# Reading a nanobody interface on a DUF503 protein

A tyrosine on one strand of the target, a DUF503 domain-containing protein from a Deltaproteobacteria bacterium, lies against two loops of the starting nanobody. All structures and binding effects here are inferred by computation, not observed.

Target sequence: MFVGLVKMSVYIPEGHSLKEKRRILNIIKDRVRNKMNIVVAEVGEQDLWQRAELGFAVVSNDSSFVDSIVTKTTEMIEGIIPGHIIDRKYEIISF

Starting nanobody: QVQLQESGGGLVQAGGSLRLSCAASGNSDSIKVAGWYRQAPGKEREFVAAILRYDYTDYADSVKGRFTISRDNAKNTVYLQMNSLKPEDTAVYYCASLKYDYWGQGTQVTVSS

Co-folded model of the target and the binder:
Amino acid sequence: MFVGLVKMSVYIPEGHSLKEKRRILNIIKDRVRNKMNIVVAEVGEQDLWQRAELGFAVVSNDSSFVDSIVTKTTEMIEGIIPGHIIDRKYEIISF
Amino acid sequence: QVQLQESGGGLVQAGGSLRLSCAASGNSDSIKVAGWYRQAPGKEREFVAAILRYDYTDYADSVKGRFTISRDNAKNTVYLQMNSLKPEDTAVYYCASLKYDYWGQGTQVTVSS
């Protein structure tokens, strides 16, 4: 069994309130859930640096399938918020 | 480790221009997501501008149309072109690497009337 763990830091444009930040993050979560059947969660500390940290996981018996889904999900998030992904960390774990 | 060094601050008359530079040393990744912040005496540090991947930019409303953030990847340097300067732009200006949470030491900008 393979688990792909992903953490992304996302920039939230200036002028956004906490309410508008919440709306942008919900668009990402809903679109990824609907298209990829993946739950994206907010992780890490929430600070005032106009950043949000997002996490998700992919589980499969096939590590190549895990890699494929991680790539497609990353591309979907990039398509929603072009150029706003600051950093991405990805690790695959074998159980 | 990333180090950020600001330069180009100084004294300028209202309506004048300055160009700030932020040279990064170390990881070439350090300026791919970068920003400028400023702090006036007795005030909290405030956002000025950011430059993201694919040259997306973001500006505080108070500087839109007057300030331009840019980047030279070959020189590992971020710039802030400040035009039509006002006395209320007087502050210490800080460069930041938004990926690594690194800050420069700051450069003083003073705009006299």
């Amino acid at each position: 069994m393979f688990v792909g763990l992903v953490k992304m830091s996302v920039y939230i444009p200036e002028g956004h309130s906490l309410k508008e930040k919440r709306r942008i993050l919900n668009i990402i979560k809903d679109r990824v859930r609907n298209k990829m059947n993946i739950v994206v969660a907010e992780v890490g500390e929430q600070d005032l640096w106009q950043r949000a940290e997002l996490g998700f996981a992919v589980v499969s018996n096939d590590s190549s399938f895990v890699d494929s889904i991680v790539t497609k999900t990353t591309e979907m998030i990039e398509g929603i918020i072009p150029g706003h992904i600051i950093d991405r960390k990805y690790e695959i774990i074998s159980f | 480790q990333v180090q950020l060094q600001e330069s180009g601050g100084g004294l300028v008359q209202a309506g004048g221009s300055l160009r700030l530079s932020c040279a990064a040393s170390g990881n070439s990744d350090s300026i791919k997501v970068a920003g400028w912040y400023r702090q006036a005496p007795g005030k909290e540090r405030e956002f000025v501008a950011a430059i993201l991947r694919y040259d997306y930019t973001d500006y505080a409303d108070s500087v839109k149309g007057r300030f331009t953030i840019s980047r030279d990847n070959a020189k590992n340097t971020v710039y802030l072109q400040m035009n039509s300067l006002k006395p209320e732009d007087t502050a210490v200006y800080y460069c930041a690497s938004l990926k690594y949470d690194y800050w420069g030491q700051g450069t003083q900008v003073t705009v006299s009337s």

Numbering is sequential along each chain, without an antibody scheme. Every step mutates the baseline, the best nanobody so far.

## CDR2 and its surroundings

What happens when p.Arg53Lys, p.Tyr56Met and p.Tyr59Asn are combined? Binder Arg53 forms a salt bridge with target Glu78, contacts Gly83 and hydrogen-bonds to the Ile85 backbone. Binder Tyr56 rests on target Pro82 and Gly83, while Tyr59 grazes target Glu14. Computed binding goes down, and no reliable bound structure emerges. Lysine may not reproduce arginine's hydrogen bonds, but the three effects cannot be separated.

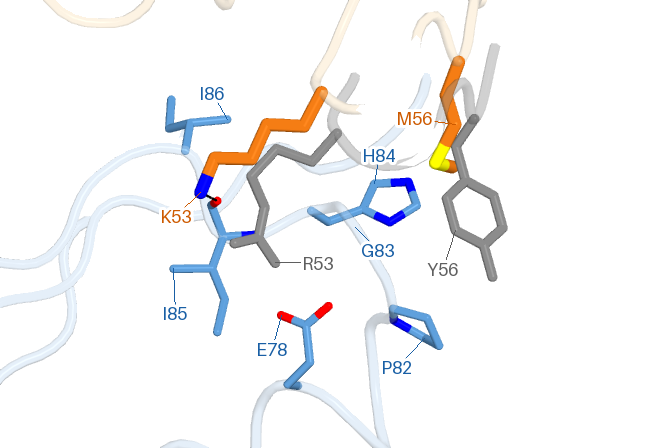
Mutations p.Arg53Lys and p.Tyr56Met near Glu78 and Pro82 to Ile86, with old side chains gray, new ones orange and target residues blue. Dashes in these pictures mark polar contacts in a single prediction; the text follows the consensus of the predictions, so the two can differ.

How does p.Leu52Trp affect a binder position that sits against target Tyr11 and His84? It is predicted to diminish binding sharply. The model cannot place this variant with confidence, perhaps because the double ring needs more room than leucine occupies.

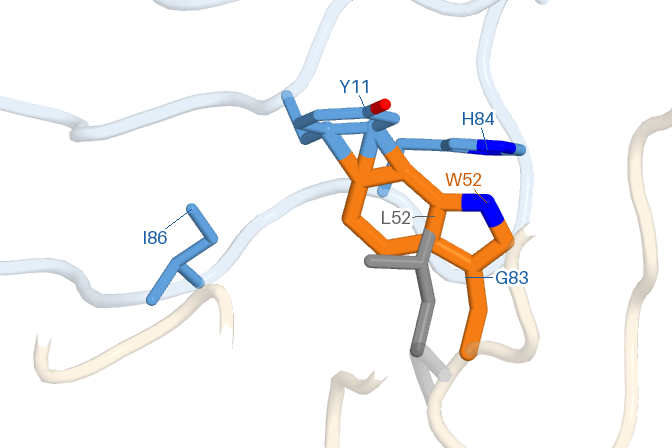
Mutation p.Leu52Trp with target Tyr11, Gly83, His84 and Ile86.

What follows from p.Lys32Asn, p.Tyr54Arg and p.Asp101Ser together? In the binder, CDR1 Lys32 has no lasting target contact, CDR2 Tyr54 touches target Gly83, and CDR3 Asp101 pairs with target Arg51. The set is predicted to boost binding and becomes the baseline. Arg54 keeps Gly83 and adds a salt bridge to Glu78, Ser101 trades the Arg51 bridge for contact with target Trp49, and Asn32 stays uninvolved. A second positive charge beside Glu78 plausibly helps, though this step isolates nothing.

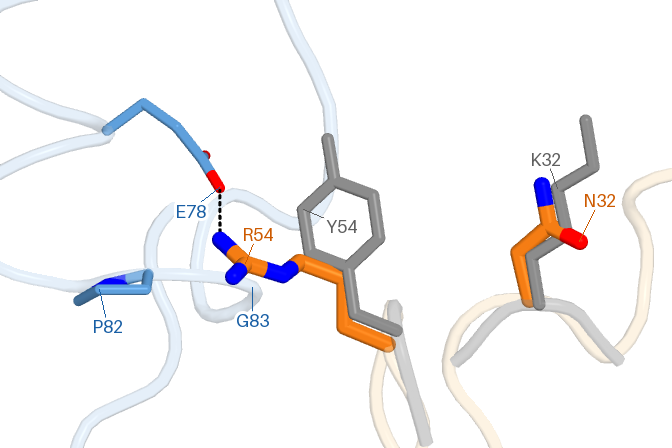
Mutations p.Tyr54Arg and p.Lys32Asn with target Glu78, Pro82 and Gly83.

What does p.Asp58Tyr do? Binder Asp58 hydrogen-bonds to target Tyr11 and the Glu14 backbone, and nestles against Tyr11, Pro13 and Glu14. The mutation is computed to be strongly unfavorable, leaving the binding mode uncertain. A bulky ring probably cannot replace the compact carboxylate's hydrogen bonds.

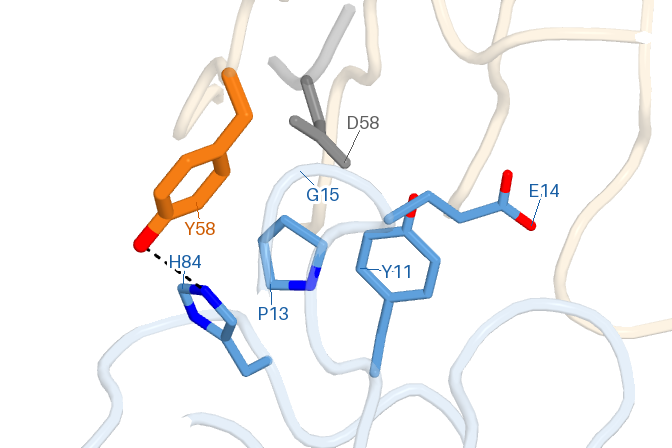
Mutation p.Asp58Tyr with target Tyr11, Pro13, Glu14, Gly15 and His84.

How does p.Leu52Arg fare where the binder's leucine meets target Tyr11 and His84? It is predicted to be very damaging, and no dependable complex results. A long, charged side chain seems poorly suited to a snug spot beside two rings.

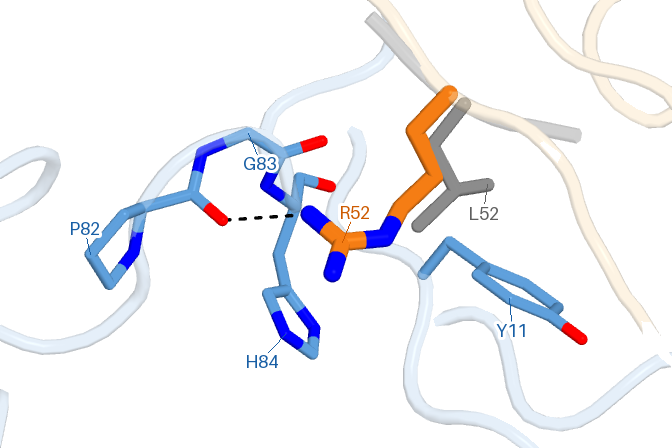
Mutation p.Leu52Arg with target Tyr11, Pro82, Gly83 and His84.

## CDR1 and CDR2 near the target's Pro82 to Ile86 stretch

Does p.Val33Thr alter binding at the CDR1 position that leans on target Ile86? Computed binding goes up, and the mutation joins the baseline. Threonine has nearly valine's shape and keeps the Ile86 contact. The contacts do not show why exchanging a methyl for a hydroxyl helps.

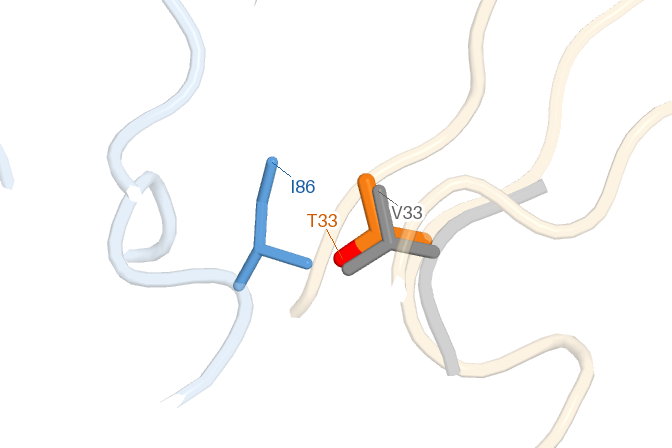
Mutation p.Val33Thr beside target Ile86.

What comes of combining p.Thr33Leu, p.Tyr56Ala and p.Tyr59Glu? Binder Thr33 touches target Ile86, Tyr56 now covers target Pro82, Gly83 and His84, and Tyr59 brushes target Glu14. The trio is predicted to be very harmful, with no trustworthy placement. Crowding by leucine, lost ring surface and repulsion from Glu14 are all possible causes.

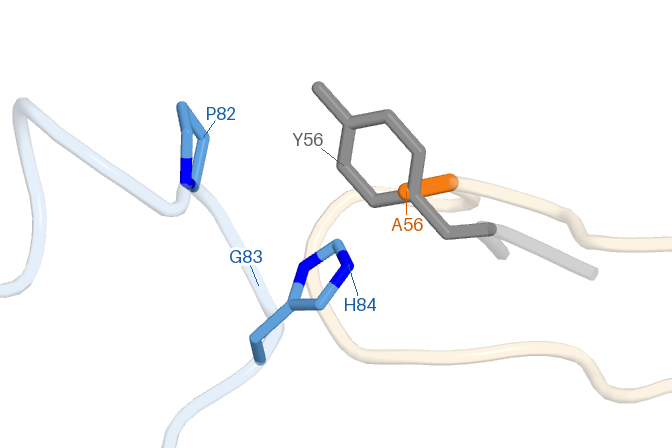
Mutation p.Tyr56Ala with target Pro82, Gly83 and His84.

What is the effect of p.Arg54Asn, given that binder Arg54 bridges to target Glu78 and touches Gly83? Computed binding drops steeply. Asn54 retains only Gly83. Binder Tyr56 gains contact with target Tyr11, but binder Arg53 loses its hold on Glu78, Gly83 and the Ile85 backbone. Since Arg53 makes those contacts beside either tyrosine or arginine, a large residue at 54 may help position the loop.

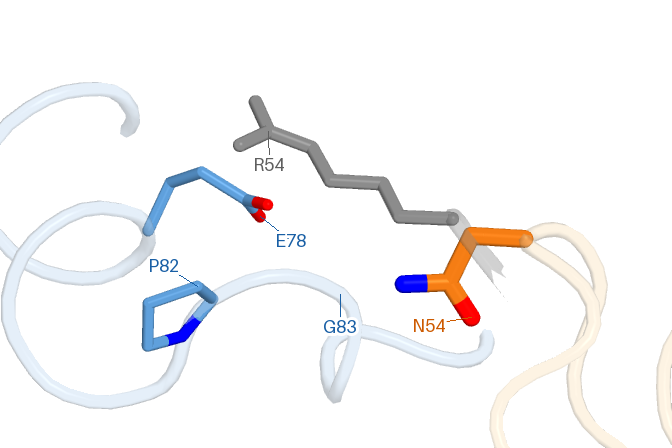
Mutation p.Arg54Asn with target Glu78, Pro82 and Gly83.

How does the charge reversal p.Asp58Lys play out? The binder's aspartate contacts target Pro13 and hydrogen-bonds to Tyr11 and the Glu14 backbone. The swap is predicted to diminish binding greatly, and the model finds no convincing arrangement. Although Glu14 is acidic, the position probably needs a hydrogen-bond acceptor, which lysine's side chain is not.

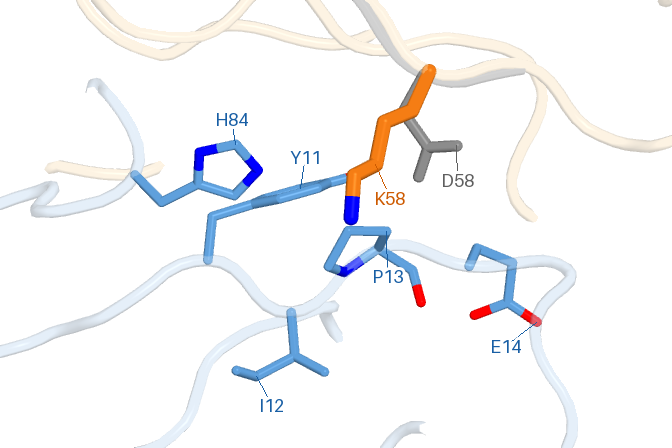
The p.Asp58Lys variant laid onto the earlier design's pose, with target Tyr11 to Glu14 and His84.

What about p.Leu52Phe, which puts an aromatic ring where binder Leu52 contacts target Tyr11 and His84? It is computed to be highly unfavorable, again without a reliable complex. Phenylalanine is hydrophobic like leucine, so size and shape likely matter here. All three replacements are larger than the original.

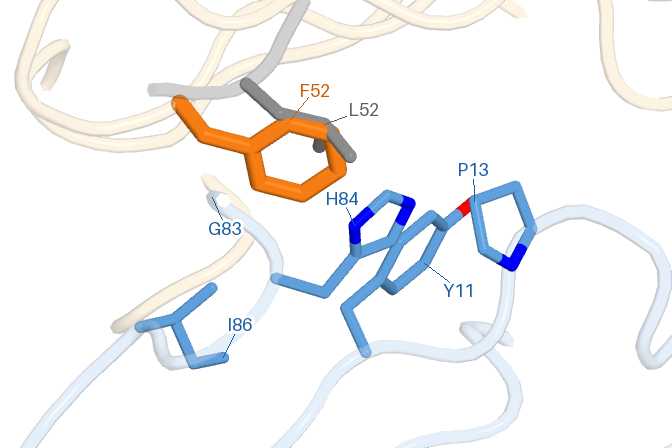
Mutation p.Leu52Phe with target Tyr11, Pro13, Gly83, His84 and Ile86.

What changes when p.Thr33Trp enlarges the binder residue facing target Ile86? Computed binding falls substantially. Trp33 still touches Ile86, but binder Arg53 loses its Glu78 bridge and Ile85 backbone bond, and binder Tyr56 leaves target Gly83. The extra bulk appears to displace CDR2.

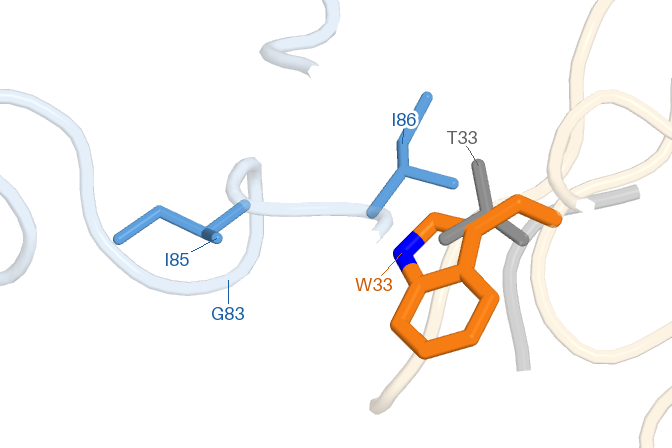
Mutation p.Thr33Trp with target Gly83, Ile85 and Ile86.

How does p.Arg53Leu compare with the binder's arginine, which engages target Glu78, Gly83 and the Ile85 backbone? It is predicted to be severely damaging. Leu53 keeps only the Gly83 contact. A hydrocarbon side chain offers neither charge nor hydrogen bonds, which probably explains the loss.

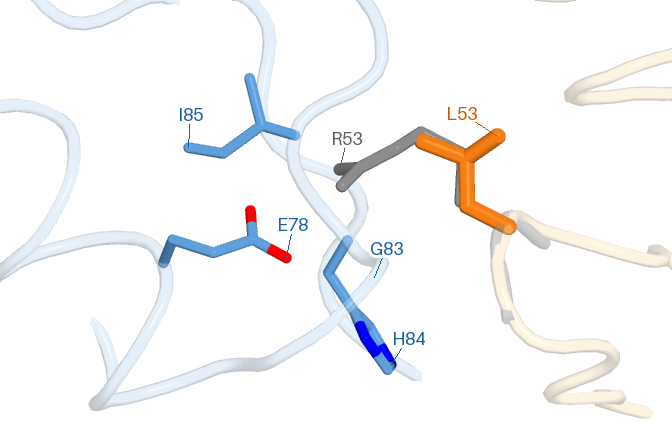
Mutation p.Arg53Leu with target Glu78, Gly83, His84 and Ile85.

## The faces around target Tyr11 and Trp49

What does p.Asp58Ser do where binder Asp58 contacts target Pro13 and hydrogen-bonds to Tyr11 and the Glu14 backbone? Computed binding goes far down. Ser58 touches Pro13 but makes neither bond. Being small and polar seems insufficient without the carboxylate's reach and two accepting oxygens.

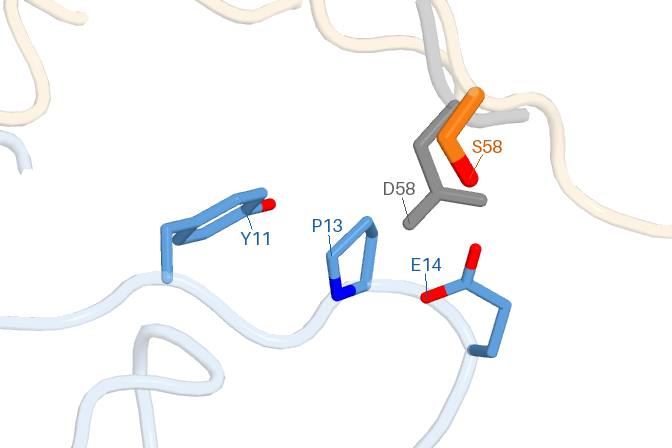
Mutation p.Asp58Ser with target Tyr11, Pro13 and Glu14.

Does p.Tyr102Thr matter, when this CDR3 tyrosine has no persistent contact with the target? It is predicted to be advantageous and enters the baseline. Thr102 only skims target Trp49, but binder Ala96 and Ser101 settle against that tryptophan, and framework Tyr37 meets target Gln50. Removing the ring may let neighboring residues fit more closely.

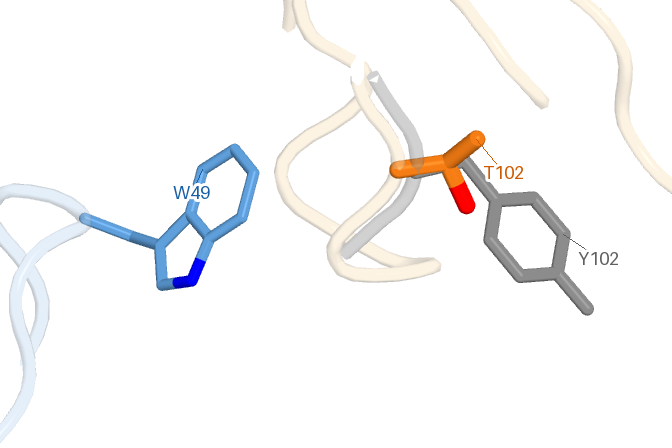
Mutation p.Tyr102Thr beside target Trp49.

What results from p.Arg53Gly, p.Leu98Arg and p.Thr102Ser together? Binder Arg53 holds target Glu78, Gly83 and the Ile85 backbone. CDR3 Leu98 contacts target Tyr11, Trp49 and Ile86, and its backbone hydrogen-bonds to target Arg51. Binder Thr102 lightly touches Trp49. The combination is predicted to be very harmful, and its placement is uncertain. Losing Arg53 or pushing a charge into a hydrophobic patch could each be responsible.

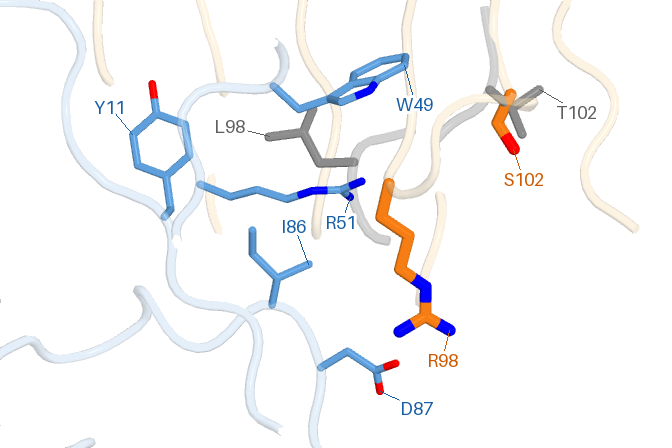
The variant carrying p.Leu98Arg and p.Thr102Ser laid onto the earlier design's pose, with target Tyr11, Trp49, Arg51, Ile86 and Asp87.

## CDR2 at target Pro82

How does p.Tyr56His affect the binder ring spread over target Pro82, Gly83 and His84? It is computed to be unfavorable. His56 gains a hydrogen bond to the Pro82 backbone but gives up the broad contact. One polar bond apparently does not repay that lost surface.

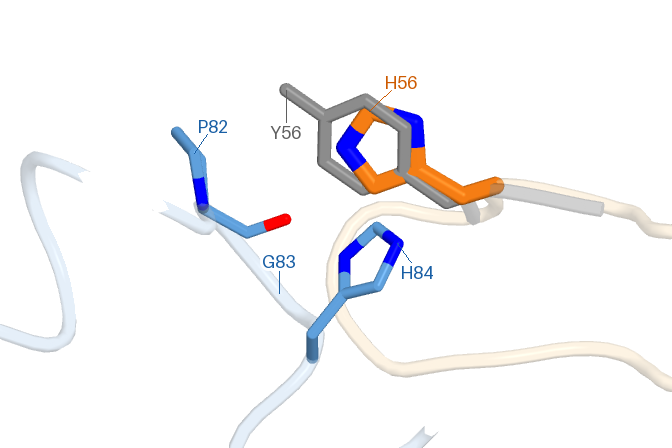
Mutation p.Tyr56His with target Pro82, Gly83 and His84.

## What the target wants from a binder

The best design carries p.Lys32Asn, p.Val33Thr, p.Tyr54Arg, p.Asp101Ser and p.Tyr102Thr. Its predicted binding is much better than that of the starting nanobody, although the modelled interface is only moderately certain.

Final nanobody: QVQLQESGGGLVQAGGSLRLSCAASGNSDSINTAGWYRQAPGKEREFVAAILRRDYTDYADSVKGRFTISRDNAKNTVYLQMNSLKPEDTAVYYCASLKYSTWGQGTQVTVSS

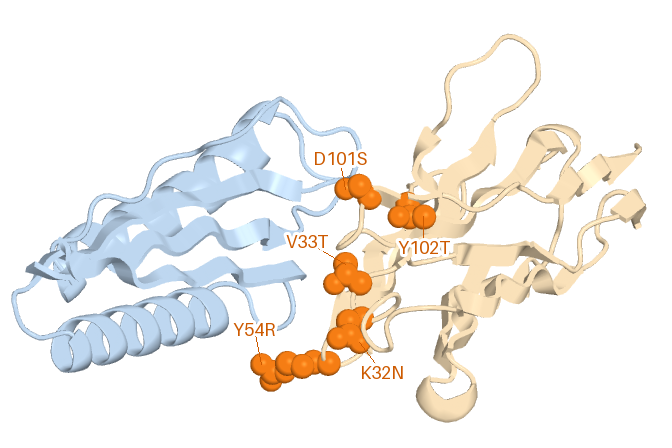
The final complex, with the target pale blue, the binder pale orange and side chains that differ from the start as orange spheres.

The predictions favor a CDR2 that carries much of the interface. They prefer arginines at 53 and 54 to pair with target Glu78, leucine at 52 against target Tyr11 and His84, and tyrosine at 56 across target Pro82 to His84. At 58 they prefer aspartate, to hydrogen-bond with target Tyr11 and the Glu14 backbone.

Elsewhere, they favor a small, branched threonine at 33 against target Ile86, and threonine over tyrosine at 102 near target Trp49. The modelled CDR3 also uses Leu98 on the hydrophobic patch, Lys99 against target Asp87, and Ser101 at target Trp49 and Arg51, though none of these is tested alone.

The predictions argue against extra bulk at 33 or 52, short neutral replacements for either arginine, a smaller ring at 56, and any loss of the carboxylate at 58.